Tuning an antibody Fv against a Paceibacterota carrier domain

The target was a carrier domain-containing protein from Candidatus Paceibacterota, possibly just one domain of the full protein.

Target sequence: MTAAAAILAQVSNTIAEITGNDIEEVVAEALFEDDLGMSELELEKVIRTLNKKLGINLQLETVLSEGIEDVGALAQMVAEETELG

Starting Fv, heavy and light chains: VH: DVQLQESGPSLVKPSQTLSLTCSVTGDSITRKAWSWIRKFPGNRLEYMGFVLNPDLIFYNPSLKSRISITRDTSKNQYYLDLNSVTTEDTATYYCANGNLAYWGQGTLVTVSA VL: DIVLTQSPATLSVTPGNSVSLSCRASQSVSSSLHWYQQKSHESPRLLIKYASTRVSGIPSRFSGSGSGTDFTLSINSVETEDFGMYFCQQLYELPWTFGGGTKLEIK

The predicted pose of the binder on its target:
């Protein structure tokens, strides 16, 4: 199991909670907009919720500027933020 | 400037629980993962696990039934408990940050009757 | 678990000469490999992160190379302060694992 895989479960669950997508749809390859129908507002809410759950301080602006567009890429960024990656 | 310092007993008897404390200064423990590593006689290093928060913890499968890593954010400390020790658990124990860039000085724990 | 095999186990060198230390992984770890130095009675010191990135404050005589399964730590013009143990560590998958080490000693 990679450090990113442990984080992926937290990210996927949070996305499912916020968007209402079935957890089975929230896979690492899923694109936020094209596959999950996420708005930028929902992405911001996901980021705020992850920050609270994990005790981190990820910024929406950073996620957007790094070109993070899928669930797995967000999970990797979170792993790096927690000093696991 | 992050500093880590291990503390605890240097001698533990077989079948007892080895308990160590890592005191962290220069950073808060609440936003980052914190690790335990040990070095056996003969220079073999073993990654033991990390704690990020109570719901996100990793234990090396070789130790998972015996190991517990916990933290106390009010004291800025985290802890290692290793149950049912044998002489094979004699090692120098290190605390470190999550990605092992910063290490404590290490503490030798001898398991002996 | 990913096994890291370091060679040689011991390397004797005269100060001023250059050396290369090998670390081979049992499967690809991409570039997720760190190098540490540990001198007697000290904790490990991170030298090189992610195969080739030297940590701030580490002398330029240290360099790392490789990816996948074969990695090298090079020390150009070894100084007396460089003697000690060197370990590689993979952080590609948990549990993270270390090599058995190479002892660098004076010839």
């Amino acid at each position: 199991m990679t450090a990113a895989a442990a984080i992926l479960a937290q990210v996927s669950n949070t996305i499912a909670e916020i968007t209402g997508n079935d957890i089975e749809e929230v896979v690492a390859e899923a694109l936020f907009e094209d596959d999950l129908g996420m708005s930028e507002l929902e992405l911001e809410k996901v980021i705020r919720t992850l920050n609270k759950k994990l005790g981190i301080n990820l910024q929406l602006e950073t996620v957007l500027s790094e070109g993070i567009e899928d669930v797995g890429a967000l999970a990797q960024m979170v792993a790096e933020e927690t000093e696991l990656g | 400037d992050v500093q880590l310092q291990e503390s605890g007993p240097s001698l533990v008897k077989p079948s007892q629980t080895l308990s160590l404390t890592c005191s962290v200064t220069g950073d808060s423990i609440t936003r980052k993962a914190w690790s335990w590593i040990r070095k056996f006689p003969g220079n073999r290093l073993e990654y033991m696990g990390f704690v990020l928060n109570p719901d996100l913890i990793f234990y090396n499968p070789s130790l998972k039934s015996r190991i517990s890593i916990t933290r106390d954010t009010s004291k800025n400390q985290y802890y290692l408990d290793l149950n049912s020790v044998t002489t094979e658990d004699t090692a120098t124990y290190y605390c470190a940050n999550g990605n092992l860039a910063y290490w404590g000085q290490g503490t030798l724990v001898t398991v002996s009757a | 678990d990913i096994v890291l095999t370091q060679s040689p186990a011991t390397l004797s060198v005269t100060p001023g000469n250059s050396v290369s230390l090998s670390c081979r992984a049992s499967q690809s770890v991409s570039s997720s490999l760190h190098w540490y130095q540990q001198k007697s009675h000290e904790s490990p010191r991170l030298l090189i992160k992610y195969a080739s990135t030297r940590v701030s404050g580490i002398p330029s005589r240290f360099s790392g190379s490789g990816s996948g399964t074969d990695f090298t730590l090079s020390i150009n013009s070894v100084e007396t302060e460089d003697f000690g143990m060197y370990f590689c560590q993979q952080l590609y998958e948990l549990p993270w694992t270390f090599g058995g080490g190479t002892k660098l000693e004076i010839k």

The site combined helical target residues (A3, A6, I7, Q10, K53, L54, E81, T82) with loop residues (M1, T2, G55, I56, E83, L84, G85). Numbering runs sequentially along each chain, with no antibody scheme applied. All structures and binding outcomes here were computed, not measured.

Trial 1 made heavy R31->H, heavy F50->W and light Y92->G. The starting design had no reliable pose, so the old contacts were unknown. Following these substitutions, the complex showed improved predicted binding and became the running best. Heavy H31 hydrogen-bonded to the backbone of target L54 and G55, heavy W50 lay against target A6 and L84, and light G92 grazed target T2. The larger indole plausibly suited that nonpolar patch, though no substitution was isolated.

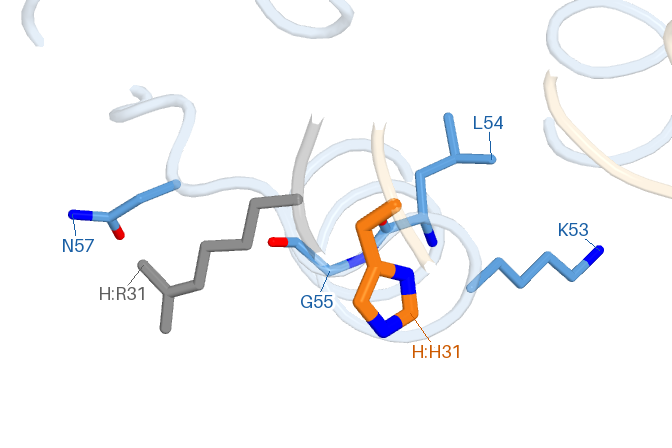
Heavy R31->H beside target K53, L54, G55 and N57, with the old side chain gray, the new one orange and target residues blue. Only one of the repeated predictions is pictured each time, with dashes for its possible hydrogen bonds; the description keeps to bonds found in a majority of the models.

Trial 2 made heavy D55->E, at a CDR-H2 residue with no consistent target contact. It was predicted to leave binding about unchanged and was not kept. The longer glutamate only brushed target Q10, while heavy L56 lost its packing there, so the extra reach apparently bought nothing.

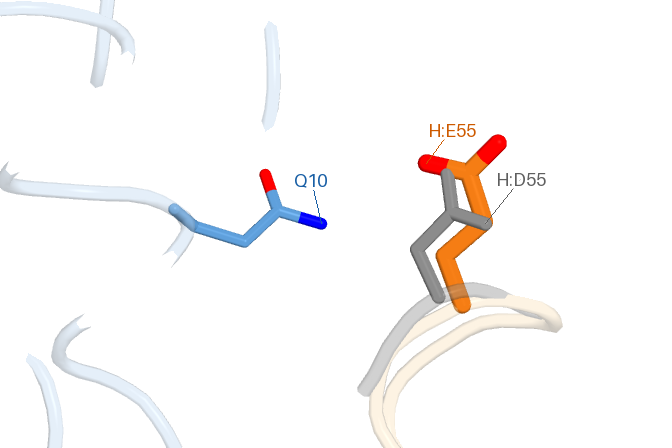
Heavy D55->E with target Q10.

Trial 3 combined heavy T30->Y and heavy L52->V. The threonine had no lasting contact, and the leucine rested on target T82. Next to the running best, this variant was predicted to bind better, and replaced it. Heavy Y30 hydrogen-bonded to the target K52 backbone and covered target G55, which heavy H31 stopped packing against. Heavy V52 met target L54. Heavy K32 gained a backbone hydrogen bond with target L54 and packing on target T82, and heavy N53 bonded to the target K53 backbone. Together, a longer residue and a smaller one may have seated the loops more snugly.

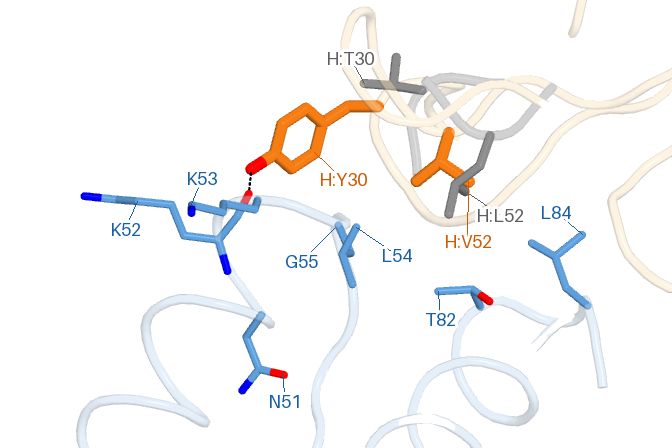
Heavy T30->Y and L52->V among target K52, K53, L54, G55 and T82.

Trial 4 made heavy Y30->F, heavy G98->L and light G92->H. The tyrosine had engaged target K52 and G55, heavy G98 skimmed target E83 and L84, and light G92 skimmed target T2. The modelled interface came out far worse than the running best's, and the variant was dropped. No dependable pose remained. Phenylalanine lacks tyrosine's hydrogen-bonding hydroxyl, and leucine may have crowded CDR-H3, but the causes could not be separated.

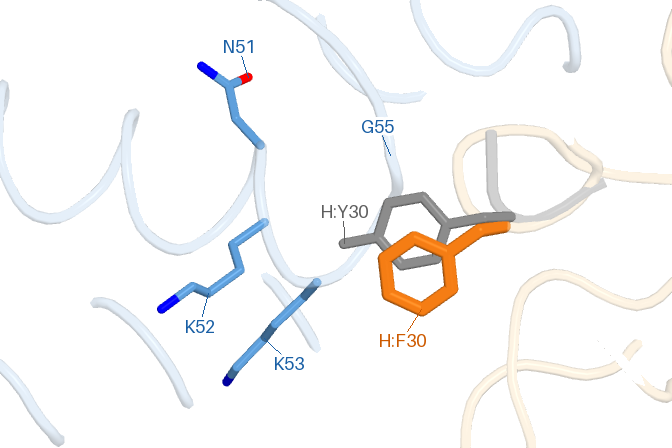
Heavy Y30->F, laid onto the earlier design's pose, near target N51, K52, K53 and G55.

Trial 5 made light S32->K, where the CDR-L1 serine had no regular contact. With it applied, binding was expected to stay much the same, so the running best stood. The lysine hydrogen-bonded to the backbone of target G85, but light Y50 lost its hold on that residue and heavy N97 lost its bond to target E83. It looked like an even trade.

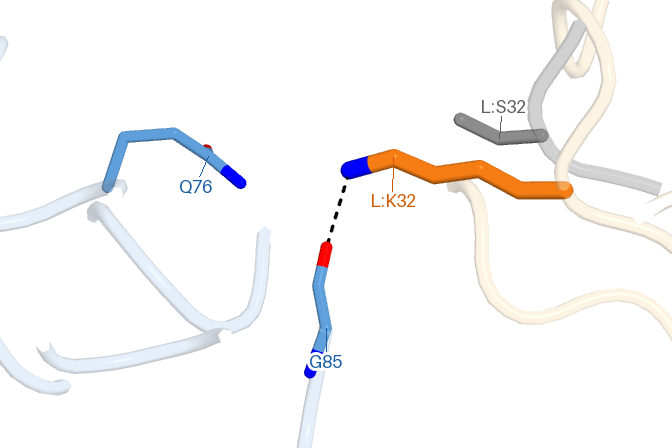
Light S32->K with target Q76 and G85.

Trial 6 made heavy H31->R, K32->G and W50->F. The histidine had bonded to the target G55 backbone, and the tryptophan covered target A6 and L84. The lysine had a backbone bond with target L54, packed against target T82 and E83, and formed a salt bridge with the latter. The model suggested far lower affinity, and the set was discarded. Heavy R31 merely leaned on target G55, heavy G32 kept only faint contacts, and heavy F50 reached target L84 but not A6. Losing both charge pairing and nonpolar coverage probably contributed.

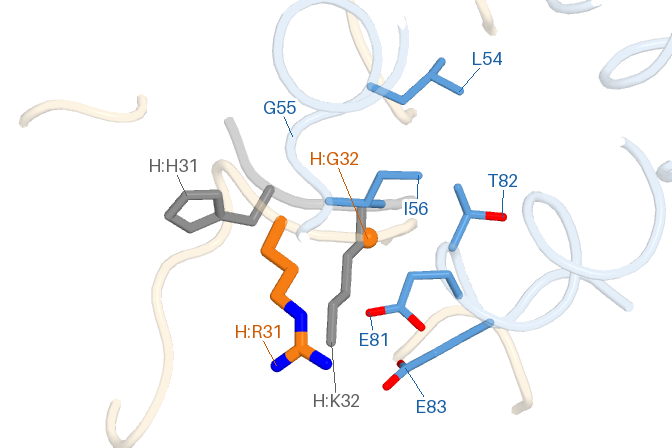
Heavy K32->G and H31->R with target L54, G55, T82 and E83.

Trial 7 made heavy N53->S and N97->I. These asparagines had hydrogen-bonded to the target K53 backbone and to target E83, respectively. Following the pair, predicted binding was severely impaired, and neither was kept. The model could no longer place the Fv reliably. Serine may have been too short, and isoleucine's side chain cannot hydrogen-bond, so either could have been responsible.

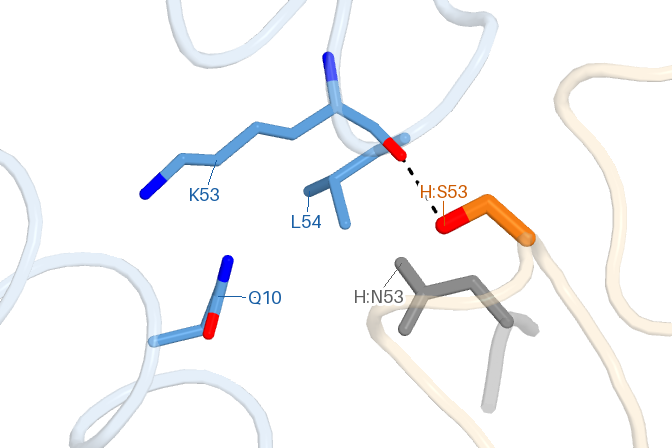
Heavy N53->S near target Q10, K53 and L54.

Trial 8 made heavy I29->V, at a CDR-H1 position without steady target contact. The substitution was predicted to strengthen binding and joined the running best. Valine made no steady contact either, but heavy H31 regained packing on target G55 and heavy K32 added a backbone bond to it. Light Y50 and L94 lost packing on target G85 and M1, respectively. Removing one carbon perhaps let CDR-H1 settle closer to the target.

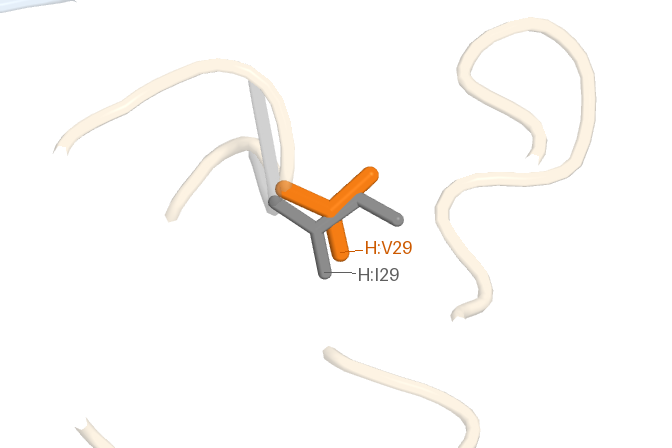
Heavy I29->V, with no target residue near enough to draw.

Trial 9 paired heavy A101->S with light S32->K, and neither old residue had a stable contact. Next to the running best, the variant was predicted to bind about equally well, and it was set aside. Heavy S101 stayed off the target, while light K32 again bonded to the target G85 backbone. That gain was perhaps offset by lost backbone bonds from heavy A33 to target T82 and from heavy D55 to target Q10.

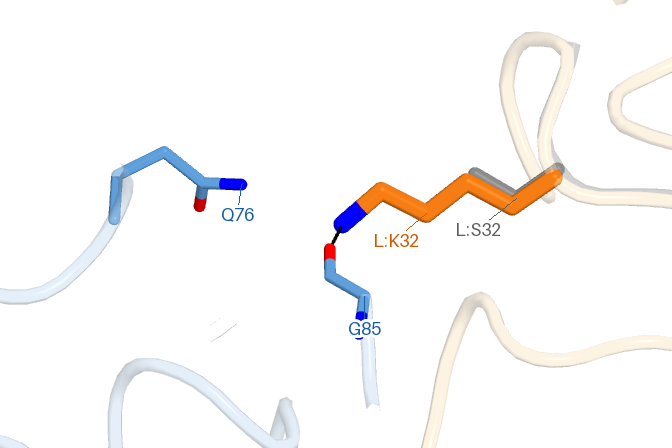
Light S32->K with target Q76 and G85.

Trial 10 combined heavy D55->E and light S32->K. The aspartate now had a backbone hydrogen bond to target Q10, and the serine still had no firm partner. The computed interface was roughly equal to that of the running best, which remained. Heavy E55 grazed target Q10, and light K32 grazed target Q76 and G85, suggesting both positions were peripheral.

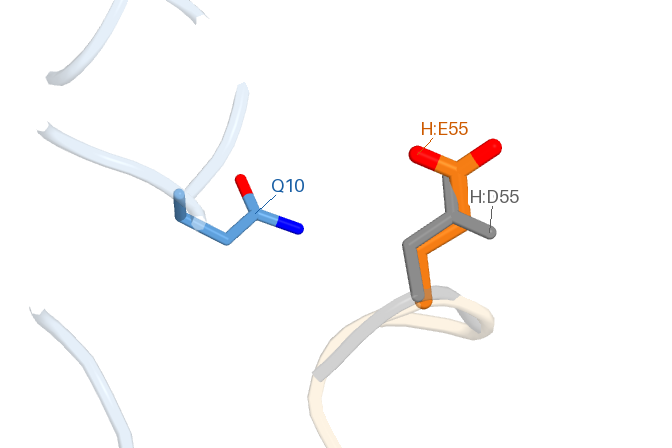
Heavy D55->E with target Q10.

Trial 11 made heavy D55->E, heavy A101->S and light L91->S. Only the aspartate had a steady contact, its bond to target Q10. With these applied, binding was expected to weaken sharply, and they were not retained. Heavy E55 brushed target Q10 and neither serine engaged the target. At target G55, heavy K32 lost its hydrogen bond while heavy H31 gained one. These shifts hardly explained the drop. Both heavy substitutions had been tolerated in other variants, so I suspected light L91 supported the loops, though it was never changed alone.

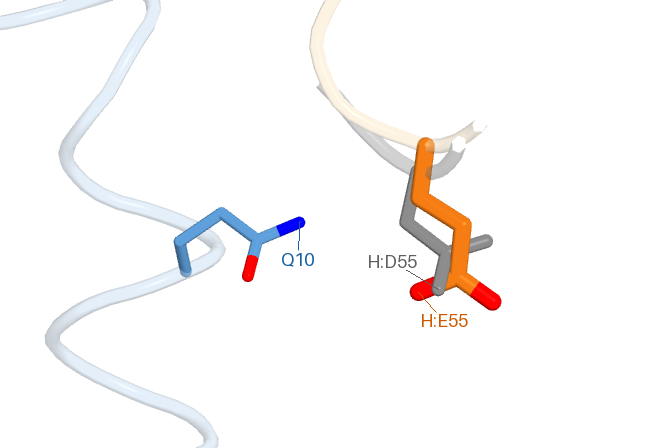
Heavy D55->E with target Q10.

Trial 12 made heavy H31->R, heavy K32->G and light G92->E. The histidine had rested on target G55, the lysine engaged target L54, G55, T82 and E83, and the glycine skimmed target T2. The model put affinity far lower than before, so the running best held. Heavy R31 took over the salt bridge to target E83, but heavy G32 made only glancing contacts. Light E92 brushed target M1 and T2, and light L94 lost its packing on the latter. Moving the charge next door apparently could not replace the lysine's packing and backbone bonds.

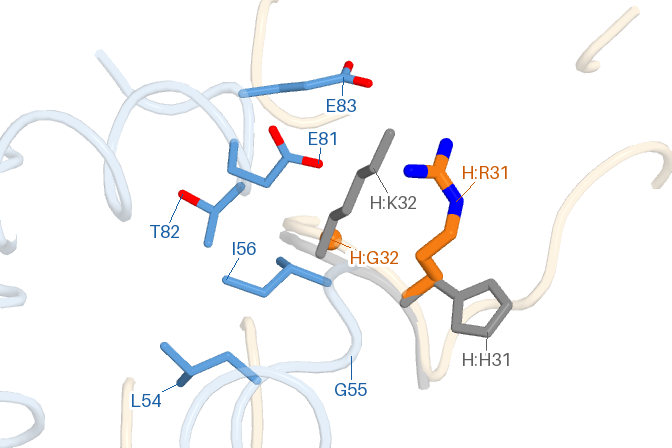
Heavy K32->G and H31->R with target L54, G55, T82 and E83.

Trial 13 made light G92->R alone, at the CDR-L3 glycine that skimmed target T2. It was predicted to leave binding essentially unchanged and was not adopted. Arginine only grazed target M1 and T2, and heavy A33 lost its backbone bond with target T82. The position seemed to have room for bulk, making it a less likely culprit in trials 4 and 12.

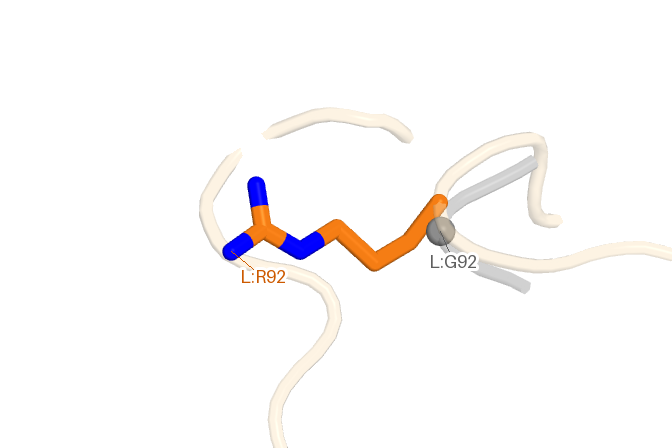
Light G92->R, with no target residue near enough to draw.

Trial 14 made heavy K32->F and N99->Q. Both old residues had packed against target E83, the lysine adding its salt bridge and contacts with target L54, G55 and T82, and the asparagine a backbone bond. Against the running best, the variant was predicted to bind far worse and was dropped. It had no credible pose. An uncharged ring and a longer amide probably disrupted the fit around that glutamate.

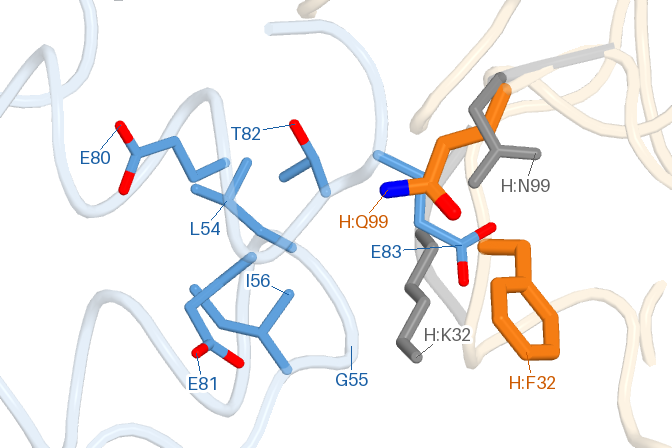
Heavy K32->F and N99->Q, laid onto the earlier design's pose, around target L54, G55, T82 and E83.

Trial 15 made heavy D55->N and G98->S. The aspartate had its backbone bond to target Q10, and the glycine lightly touched target E83 and L84. The modelled interface was far poorer than the running best's, and the pair was rejected. Again no reliable pose emerged. As in trial 4, heavy G98 had gained a side chain, hinting at tight space or a backbone shape that needs glycine, although losing the aspartate's charge could also have mattered.

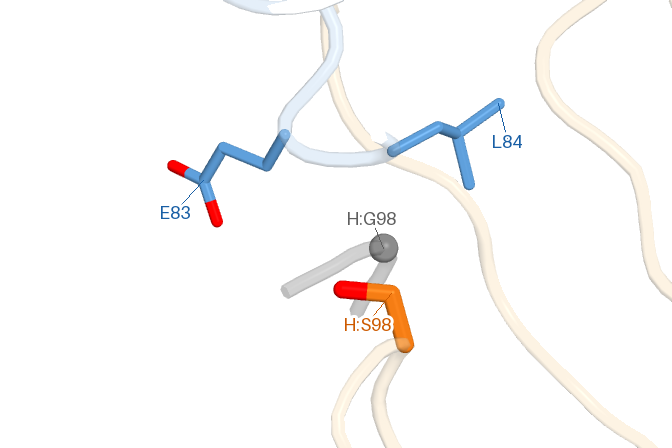
Heavy G98->S beside target E83 and L84.

The overall best was the trial 8 design, carrying heavy I29->V, T30->Y, R31->H, F50->W and L52->V plus light Y92->G. It had a confident modelled interface and was predicted to bind far better than the start.

Final sequences: VH: DVQLQESGPSLVKPSQTLSLTCSVTGDSVYHKAWSWIRKFPGNRLEYMGWVVNPDLIFYNPSLKSRISITRDTSKNQYYLDLNSVTTEDTATYYCANGNLAYWGQGTLVTVSA VL: DIVLTQSPATLSVTPGNSVSLSCRASQSVSSSLHWYQQKSHESPRLLIKYASTRVSGIPSRFSGSGSGTDFTLSINSVETEDFGMYFCQQLGELPWTFGGGTKLEIK

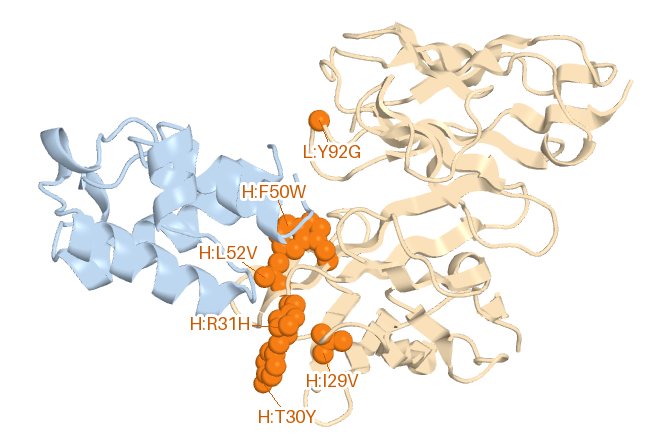
The whole final complex, target pale blue and binder pale orange, with side chains that differ from the start as orange spheres.

Overall, the predictions favored surrounding target E83 with a positive charge at heavy K32 and short amides at heavy N97 and N99, with heavy G98 between them. They favored nonpolar cover: heavy W50 and light W96 on target L84, heavy V52 on target L54, and heavy L56 on target I7. Hydrogen bonds to the target backbone came from heavy K32, A33 and N53 and light L94, while heavy H31 covered target G55. The smaller valine was preferred at heavy 29, the only gain traced to a single substitution. Longer charged side chains at heavy 55, light 32 and light 92 offered no predicted benefit. The predictions argued against replacing heavy K32 or G98, removing the heavy Y30 hydroxyl, altering those contacting asparagines or shrinking light L91, with the caveat that each was tried only alongside other substitutions.